# Side-chain substitutions in a helical minibinder against a ParB/Sulfiredoxin domain

The starting design was a 67-residue minibinder that laid two helices across the strands and neighbouring loops of its target, a ParB/Sulfiredoxin domain-containing protein from Streptomyces. Every structure and every effect on binding described here was computed, not measured.

Target sequence, which may be one domain of the protein: MKTTLLNDKQIRPTEYTKWRHAHERFARRDKDRVTVDEYKAQLLKGRPVEPITLGIDDRYHDVYVADGHHRAIAHIELGAPEFSFIWYWIRSFGVHMERDPFPYHLLSL

Starting binder sequence: QSAIQRLLQHAQRLRDLAQNAVSVLREMREAAKRGASEETRQRYRQIFRSAVIRLVRFAAEPLEEQQ

The predicted pose of the binder on its target:
Amino acid sequence: MKTTLLNDKQIRPTEYTKWRHAHERFARRDKDRVTVDEYKAQLLKGRPVEPITLGIDDRYHDVYVADGHHRAIAHIELGAPEFSFIWYWIRSFGVHMERDPFPYHLLSL
Amino acid sequence: QSAIQRLLQHAQRLRDLAQNAVSVLREMREAAKRGASEETRQRYRQIFRSAVIRLVRFAAEPLEEQQ
Repeated sequence: MKTTLLNDKQIRPTEYTKWRHAHERFARRDKDRVTVDEYKAQLLKGRPVEPITLGIDDRYHDVYVADGHHRAIAHIELGAPEFSFIWYWIRSFGVHMERDPFPYHLLSL
Repeated sequence: QSAIQRLLQHAQRLRDLAQNAVSVLREMREAAKRGASEETRQRYRQIFRSAVIRLVRFAAEPLEEQQ
């Protein structure tokens, strides 16, 4: 998944209103900043980080980070070209985890 | 007109986010009933937490751009 998709129009955060708020918090809070810097160090060493979990609301074509906000910020700050992800999607009658093809159309949002 | 439309869109999104949380809760219960692995159950708990956070944050936000 291309890191440039981590923006307020394409792949939104969950635990923050907008990505700017996550950036500001992680810059000010020592524990959050250390966590981001640890992920950046792992990425620079070529070590895999845990995949970012994406949530999909199918009714609105709404894609969001369900877990991995520190990892997302680490990728953005490094200018990493892509990030690893797992995903689930929510439909009227259920939640499906990685069983169905994830939206090939995500790249064309 | 646009203020009324924003209110209606906001209310609809609140309802849908609440429905999402309920849907995830139902899936968590079904996974437990079928004896799903601890990894799967932990993923459902994480998904539920995310669905609830989205609902709460949207409900607490001022009425602003609905883009």

On binder helix 1, D16, Q19 and N20 made polar contacts with target R59, and N20 also hydrogen-bonded to target D57. Farther along, binder V24 and E27 rested against target V95.

On helix 2, binder R43, Y44 and I47 covered a hydrophobic patch formed by target Y88, V95 and M97. Binder Q46 and S50 lay over target D67 and A66, respectively. Beyond them, binder R49 and R54 formed salt bridges with target E15 and D62, while binder I53 and R57 lined the target loop from T14 to Y16.

## The two ends of helix 2

The first candidate combined R43→E with Y44→M and ranked worse than the starting design. Binder R43 had packed against target M97, and binder Y44 against target V95 and M97. The candidate could not be placed reliably on the target, so its new contacts were unknown. Reversing a charge near target E98 or taking an aromatic ring off the hydrophobic patch may have hurt, but the two effects could not be separated. The starting design remained the running best.

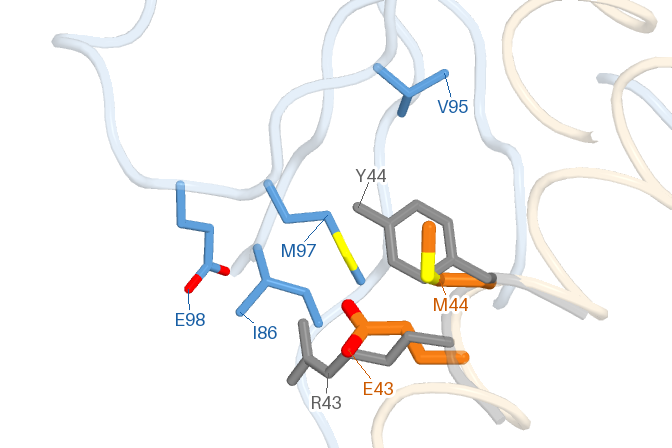
R43→E and Y44→M laid onto the earlier design's pose, with old side chains in gray, new ones in orange, and target I86, V95, M97 and E98 in blue. Here and below, any dashes link polar atoms that lie close in one sampled model; some don't hold up in repeat predictions, and the text doesn't count them.

E61→K, in the binder loop after helix 2, was predicted to be tolerated. The glutamate had only grazed target T17, and the lysine found no lasting partner, which probably explains why a charge reversal mattered so little. Elsewhere, binder Q46 lost its hydrogen bond to target D67 without evident cost. The substitution was not kept.

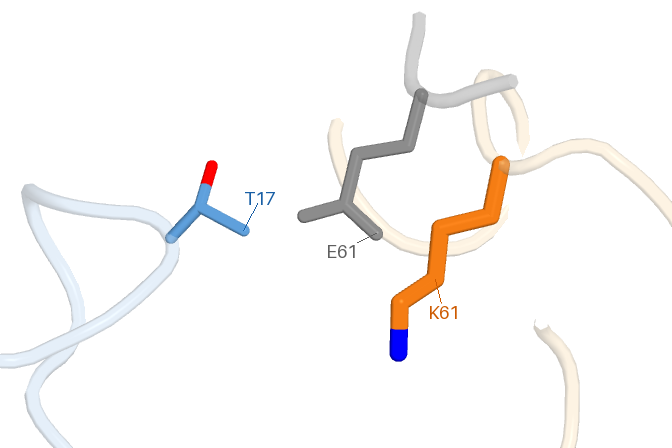
E61→K, shown with target T17.

## The face against the target's strands

Together, V24→A on helix 1 and S50→A on helix 2 produced a large predicted gain. Binder V24 had packed against target V95, whereas A24 only brushed target I90 and V95. Binder A50 sat on target A66, as the serine had. The contacts along helix 1 shifted: binder S23 and E27 gained hydrogen bonds to the backbone of target R91 and V95, respectively, and binder Q19 left target R59 for S92. A backbone hydrogen bond from binder D16 to target R59 disappeared, as did the packing of binder Y44 on target M97.

A smaller residue at position 24 may have let helix 1 settle closer, while alanine at 50 may have avoided burying an unpaired hydroxyl. Alanine also favors helix formation. Neither substitution could be credited alone, and both were carried forward in the new running best.

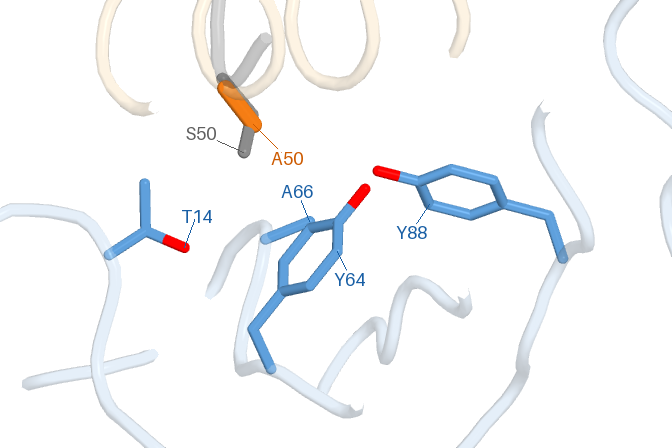
S50→A among target T14, Y64, A66 and Y88.

Predicted affinity was far lower with N20→V and Q46→H. Binder V20 still packed against target I90 but could not reproduce the asparagine's hydrogen bonds to target D57 and R59. Binder H46 lay on target D67 much as the glutamine had. Although binder R54 gained a hydrogen bond to target Y64, the newly acquired contacts of binder Q19, S23 and E27 were lost. Removing a polar anchor from helix 1 was a plausible cause, though the histidine may have contributed. Both substitutions were discarded.

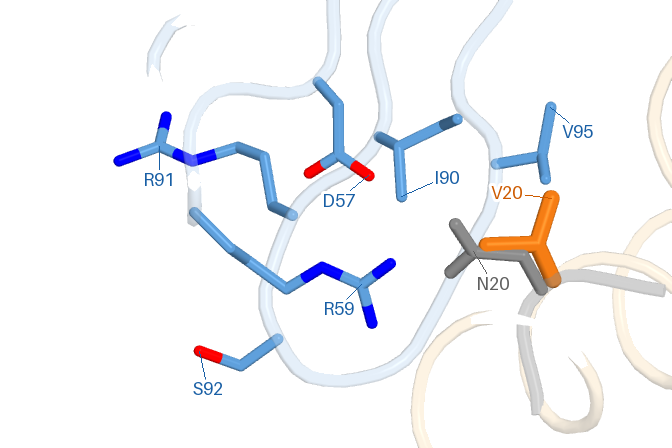
N20→V near target D57, R59 and I90.

The pair A50→Q and R54→S was predicted to be severely damaging. In the running best, binder A50 fitted against target A66, and binder R54 formed a salt bridge with target D62, hydrogen-bonded to target T14 and lay on target Y64. No dependable bound arrangement emerged for the candidate. Glutamine may have been too large for the space at position 50, and serine was presumably too short to reach the arginine's partners. The running best was unchanged.

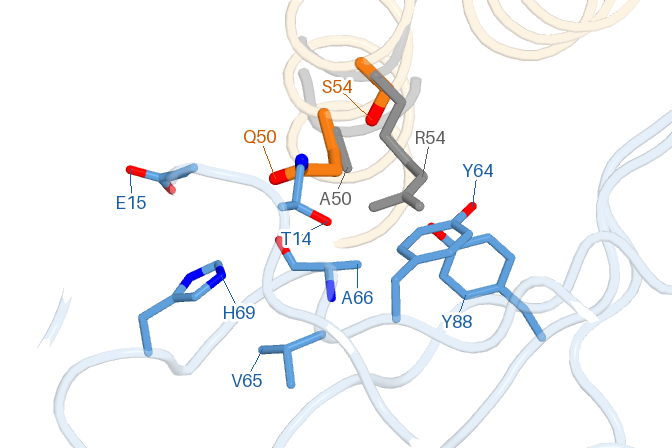
A50→Q and R54→S laid onto the earlier design's pose, near target T14, E15, Y64, A66 and Y88.

## Beside the target's aspartates

N20→D left predicted affinity about the same. The aspartate kept the packing on target I90 and exchanged the asparagine's hydrogen bonds for a salt bridge with target R59, at the price of a like charge beside target D57. Binder R54 gained a salt bridge to target D57, while binder D16 lost its own to target R59, and binder Q19 and S23 each gave up a contact. These changes appeared to cancel, and N20 was retained.

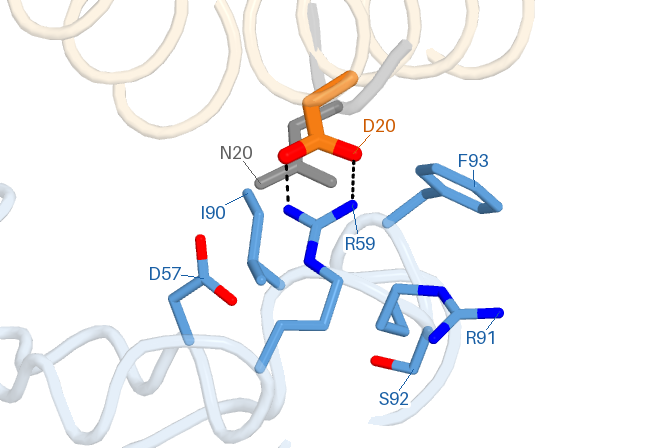
N20→D with target D57, R59 and I90 through F93.

Q46→I was expected to enhance affinity. The glutamine had packed only against target D67, but the isoleucine reached target A66 as well. Binder Y44 and I47 also gained contact with target M97. Since Q46 made no hydrogen bond to the target in the running best, a branched hydrocarbon probably sacrificed little and improved the fit of helix 2 against the strands. This candidate, carrying A24, I46 and A50, became the running best.

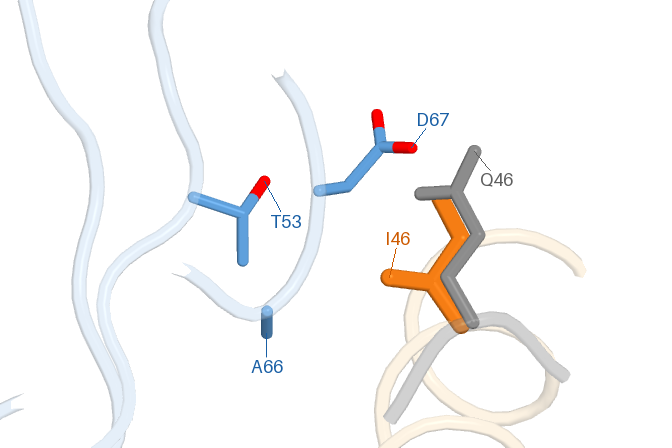
Q46→I beside target T53, A66 and D67.

## The amino terminus

With Q1→M, the design ranked level with the running best. Neither side chain made a persistent contact from the binder's amino terminus, so there was apparently little at the interface to change. The methionine was not adopted.

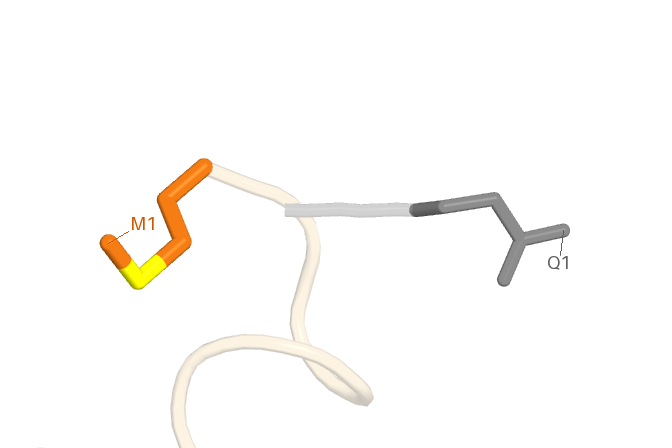
Q1→M, with the old binder laid onto the new pose and no target residue near enough to be drawn.

## The hydrophobic patch and its rim

A large predicted loss followed I47→W. Binder I47 had nestled among target Y88, V95 and M97, and the tryptophan kept only Y88 and V95. Binder Y44 also came off target V95, and on helix 1, Q19 and S23 lost their respective contacts with target S92 and R91. The bulky indole ring probably did not fit this site and disturbed the seating of both helices. I47 stayed.

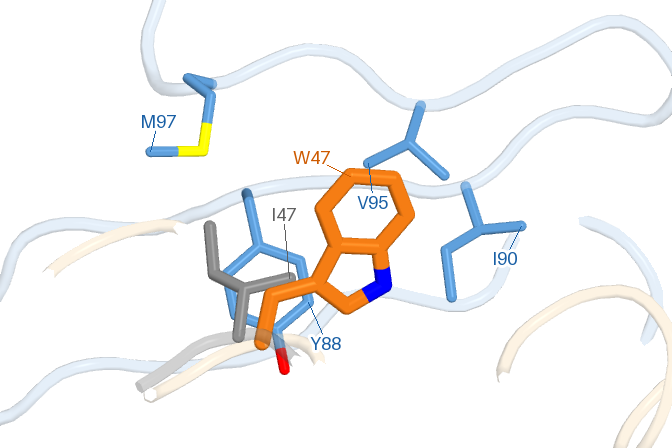
I47→W against target Y88, I90, V95 and M97.

The combination of S23→I and R43→Q was predicted to be neutral. Binder S23 had hydrogen-bonded to the backbone of target R91 and S92; the isoleucine instead packed against target I90 and S92, keeping the contact with target G94. Binder Q43 remained on target M97 but lacked the arginine's salt bridge to target E98. Helix 1 also lost hydrogen bonds from N20 and E27, while binder I47 reached target I90. Added nonpolar contact may have offset the polar losses. Neither substitution was carried forward.

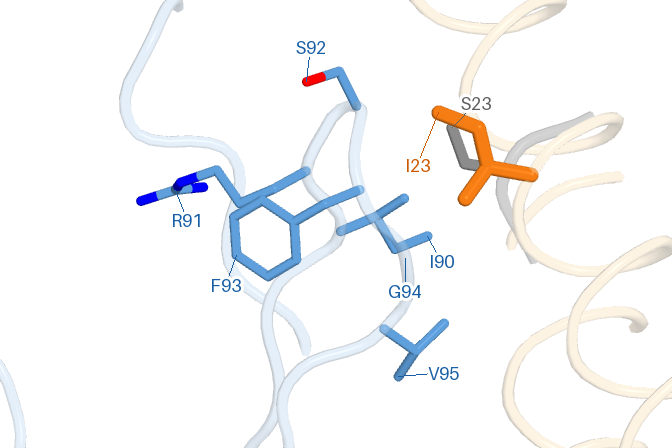
S23→I alongside the target segment from I90 to V95.

Pairing N20→D with R43→Q made no appreciable difference to predicted affinity. Binder D20 again bridged to target R59 while lying close to target D57, which gained binder R54 as a partner. Binder Q43 again packed on target M97 without pairing with target E98, suggesting that this salt bridge was dispensable. The running best stood.

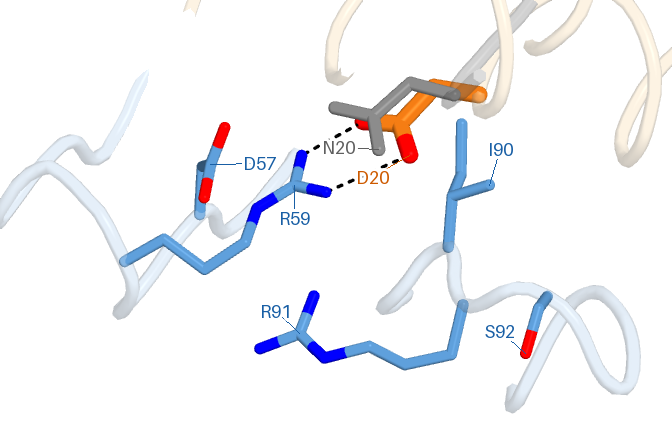
N20→D with target D57, R59, I90, R91 and S92.

I47→V was predicted to be tolerated. Valine, one carbon smaller, held on to target Y88 and V95 but no longer reached target M97, and binder I46 picked up target T53. Tryptophan had also lost M97, so that contact alone was unlikely to explain its poor showing; excess bulk fitted both results better. The running best kept its isoleucine.

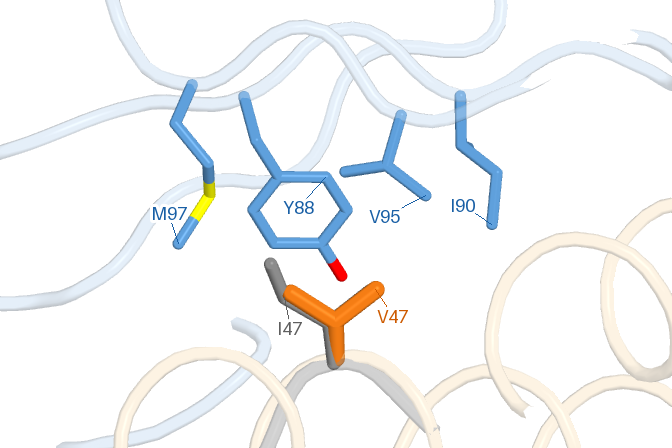
I47→V against target Y88, I90, V95 and M97.

## The polar contacts around the patch

The candidate bearing N20→L and R54→Y ranked far worse. Leucine, like valine at this position, packed on target I90 without hydrogen bonding to target D57 or R59, and binder Q19, S23 and E27 again lost contacts. Binder Y54 preserved packing on target T14 and Y64 and hydrogen-bonded to target R12 and D62, but the salt bridge to D62 was gone. The recurring pattern suggested that position 20 needed a polar group, although the lost charge at 54 could also have been responsible. Both were set aside.

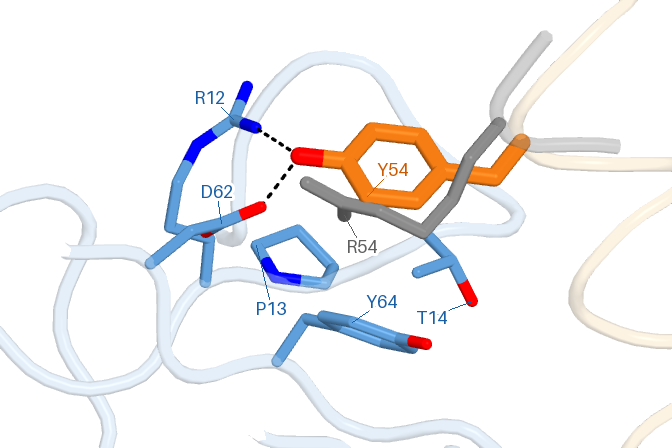
R54→Y among target R12, P13, T14, D62 and Y64.

Made alone in the design that now carried I46, N20→D brought neither a predicted gain nor a loss. Hydrogen bonds once more gave way to a salt bridge with target R59 and a like-charge approach to target D57. Binder R54 paired with target D57, and binder D16 lost its bridge to target R59. The aspartate seemed to redistribute the charge pairs without improving them, and it was not kept.

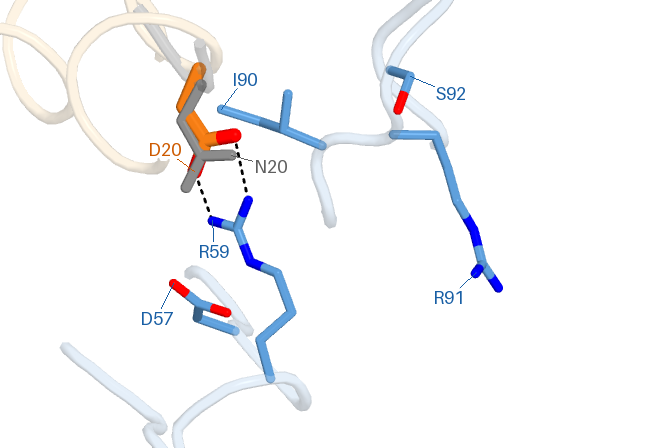
N20→D beside target D57, R59 and I90 through S92.

When N20→D was joined by R57→N, predicted affinity was essentially unchanged. Binder D20 made the same contacts as before. Binder R57 had packed on target Y16 and hydrogen-bonded to target T17 and the backbone of target E15, whereas the shorter asparagine bonded only to the backbone of target T14. Binder R13 lost both a salt bridge to target D62 and a like-charge encounter with target R12. The long reach of arginine at position 57 thus appeared unnecessary, at least in this combination. The running best did not change.

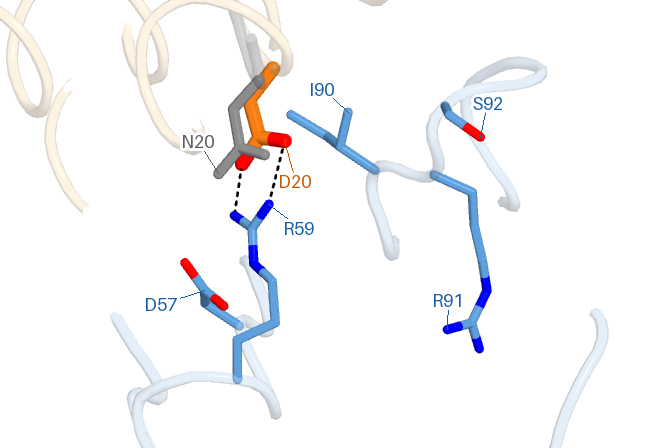
N20→D near target D57, R59, I90 and S92.

E27→A ranked about the same as the running best. Alanine still touched target V95 but could not make the glutamate's hydrogen bond to that residue's backbone. The bond may have been worth little once the cost of drawing a carboxylate out of water was paid. E27 was retained.

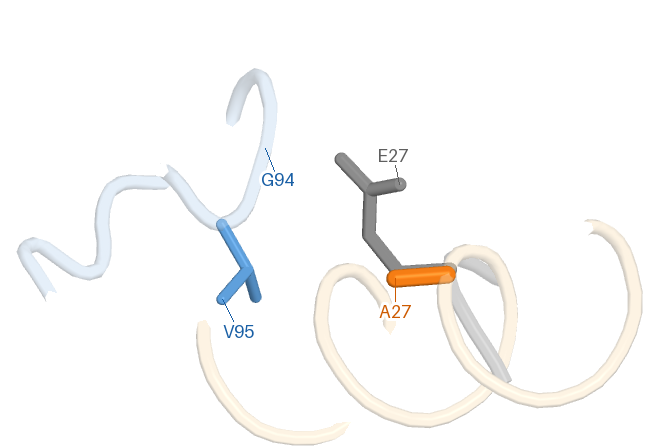
E27→A beside target G94 and V95.

## The whole interface

The best design overall carried V24→A, Q46→I and S50→A. It ranked far better than the starting design, and its interface was predicted with confidence.

Final binder sequence: QSAIQRLLQHAQRLRDLAQNAVSALREMREAAKRGASEETRQRYRIIFRAAVIRLVRFAAEPLEEQQ

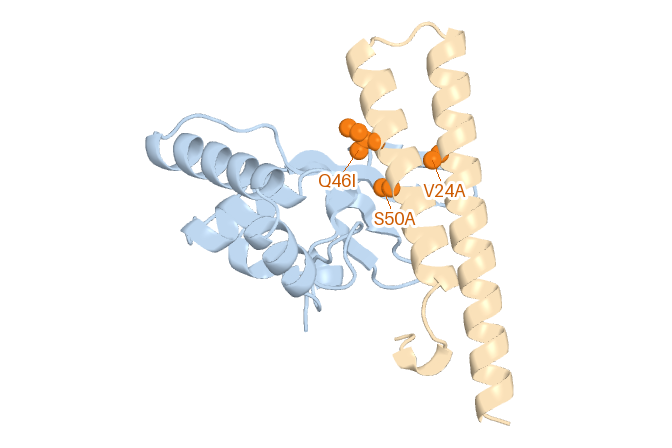
The final complex, with the target in pale blue, the binder in pale orange, and side chains that differ from the start as orange spheres.

The predictions favored compact nonpolar side chains against the target's strands. These were the alanines at binder positions 24 and 50, introduced only as a pair, isoleucine at 46 over target A66 and D67, and isoleucine or valine at 47 on target Y88 and V95. Binder Y44 helped cover the same hydrophobic patch.

Around that core, the favored designs kept asparagine or aspartate at binder position 20, facing target D57 and R59, and arginine at 54, facing target D62 and Y64. Binder positions 1, 23, 27, 57 and 61 accepted the substitutions tried, and position 43 accepted glutamine, all without predicted benefit.

The clearest thing to avoid was tryptophan-sized bulk at position 47. The predictions also disfavored candidates with a hydrophobic residue at 20, glutamine at 50, a replacement for R54, or E43 with M44, although each of these warnings rested on paired substitutions.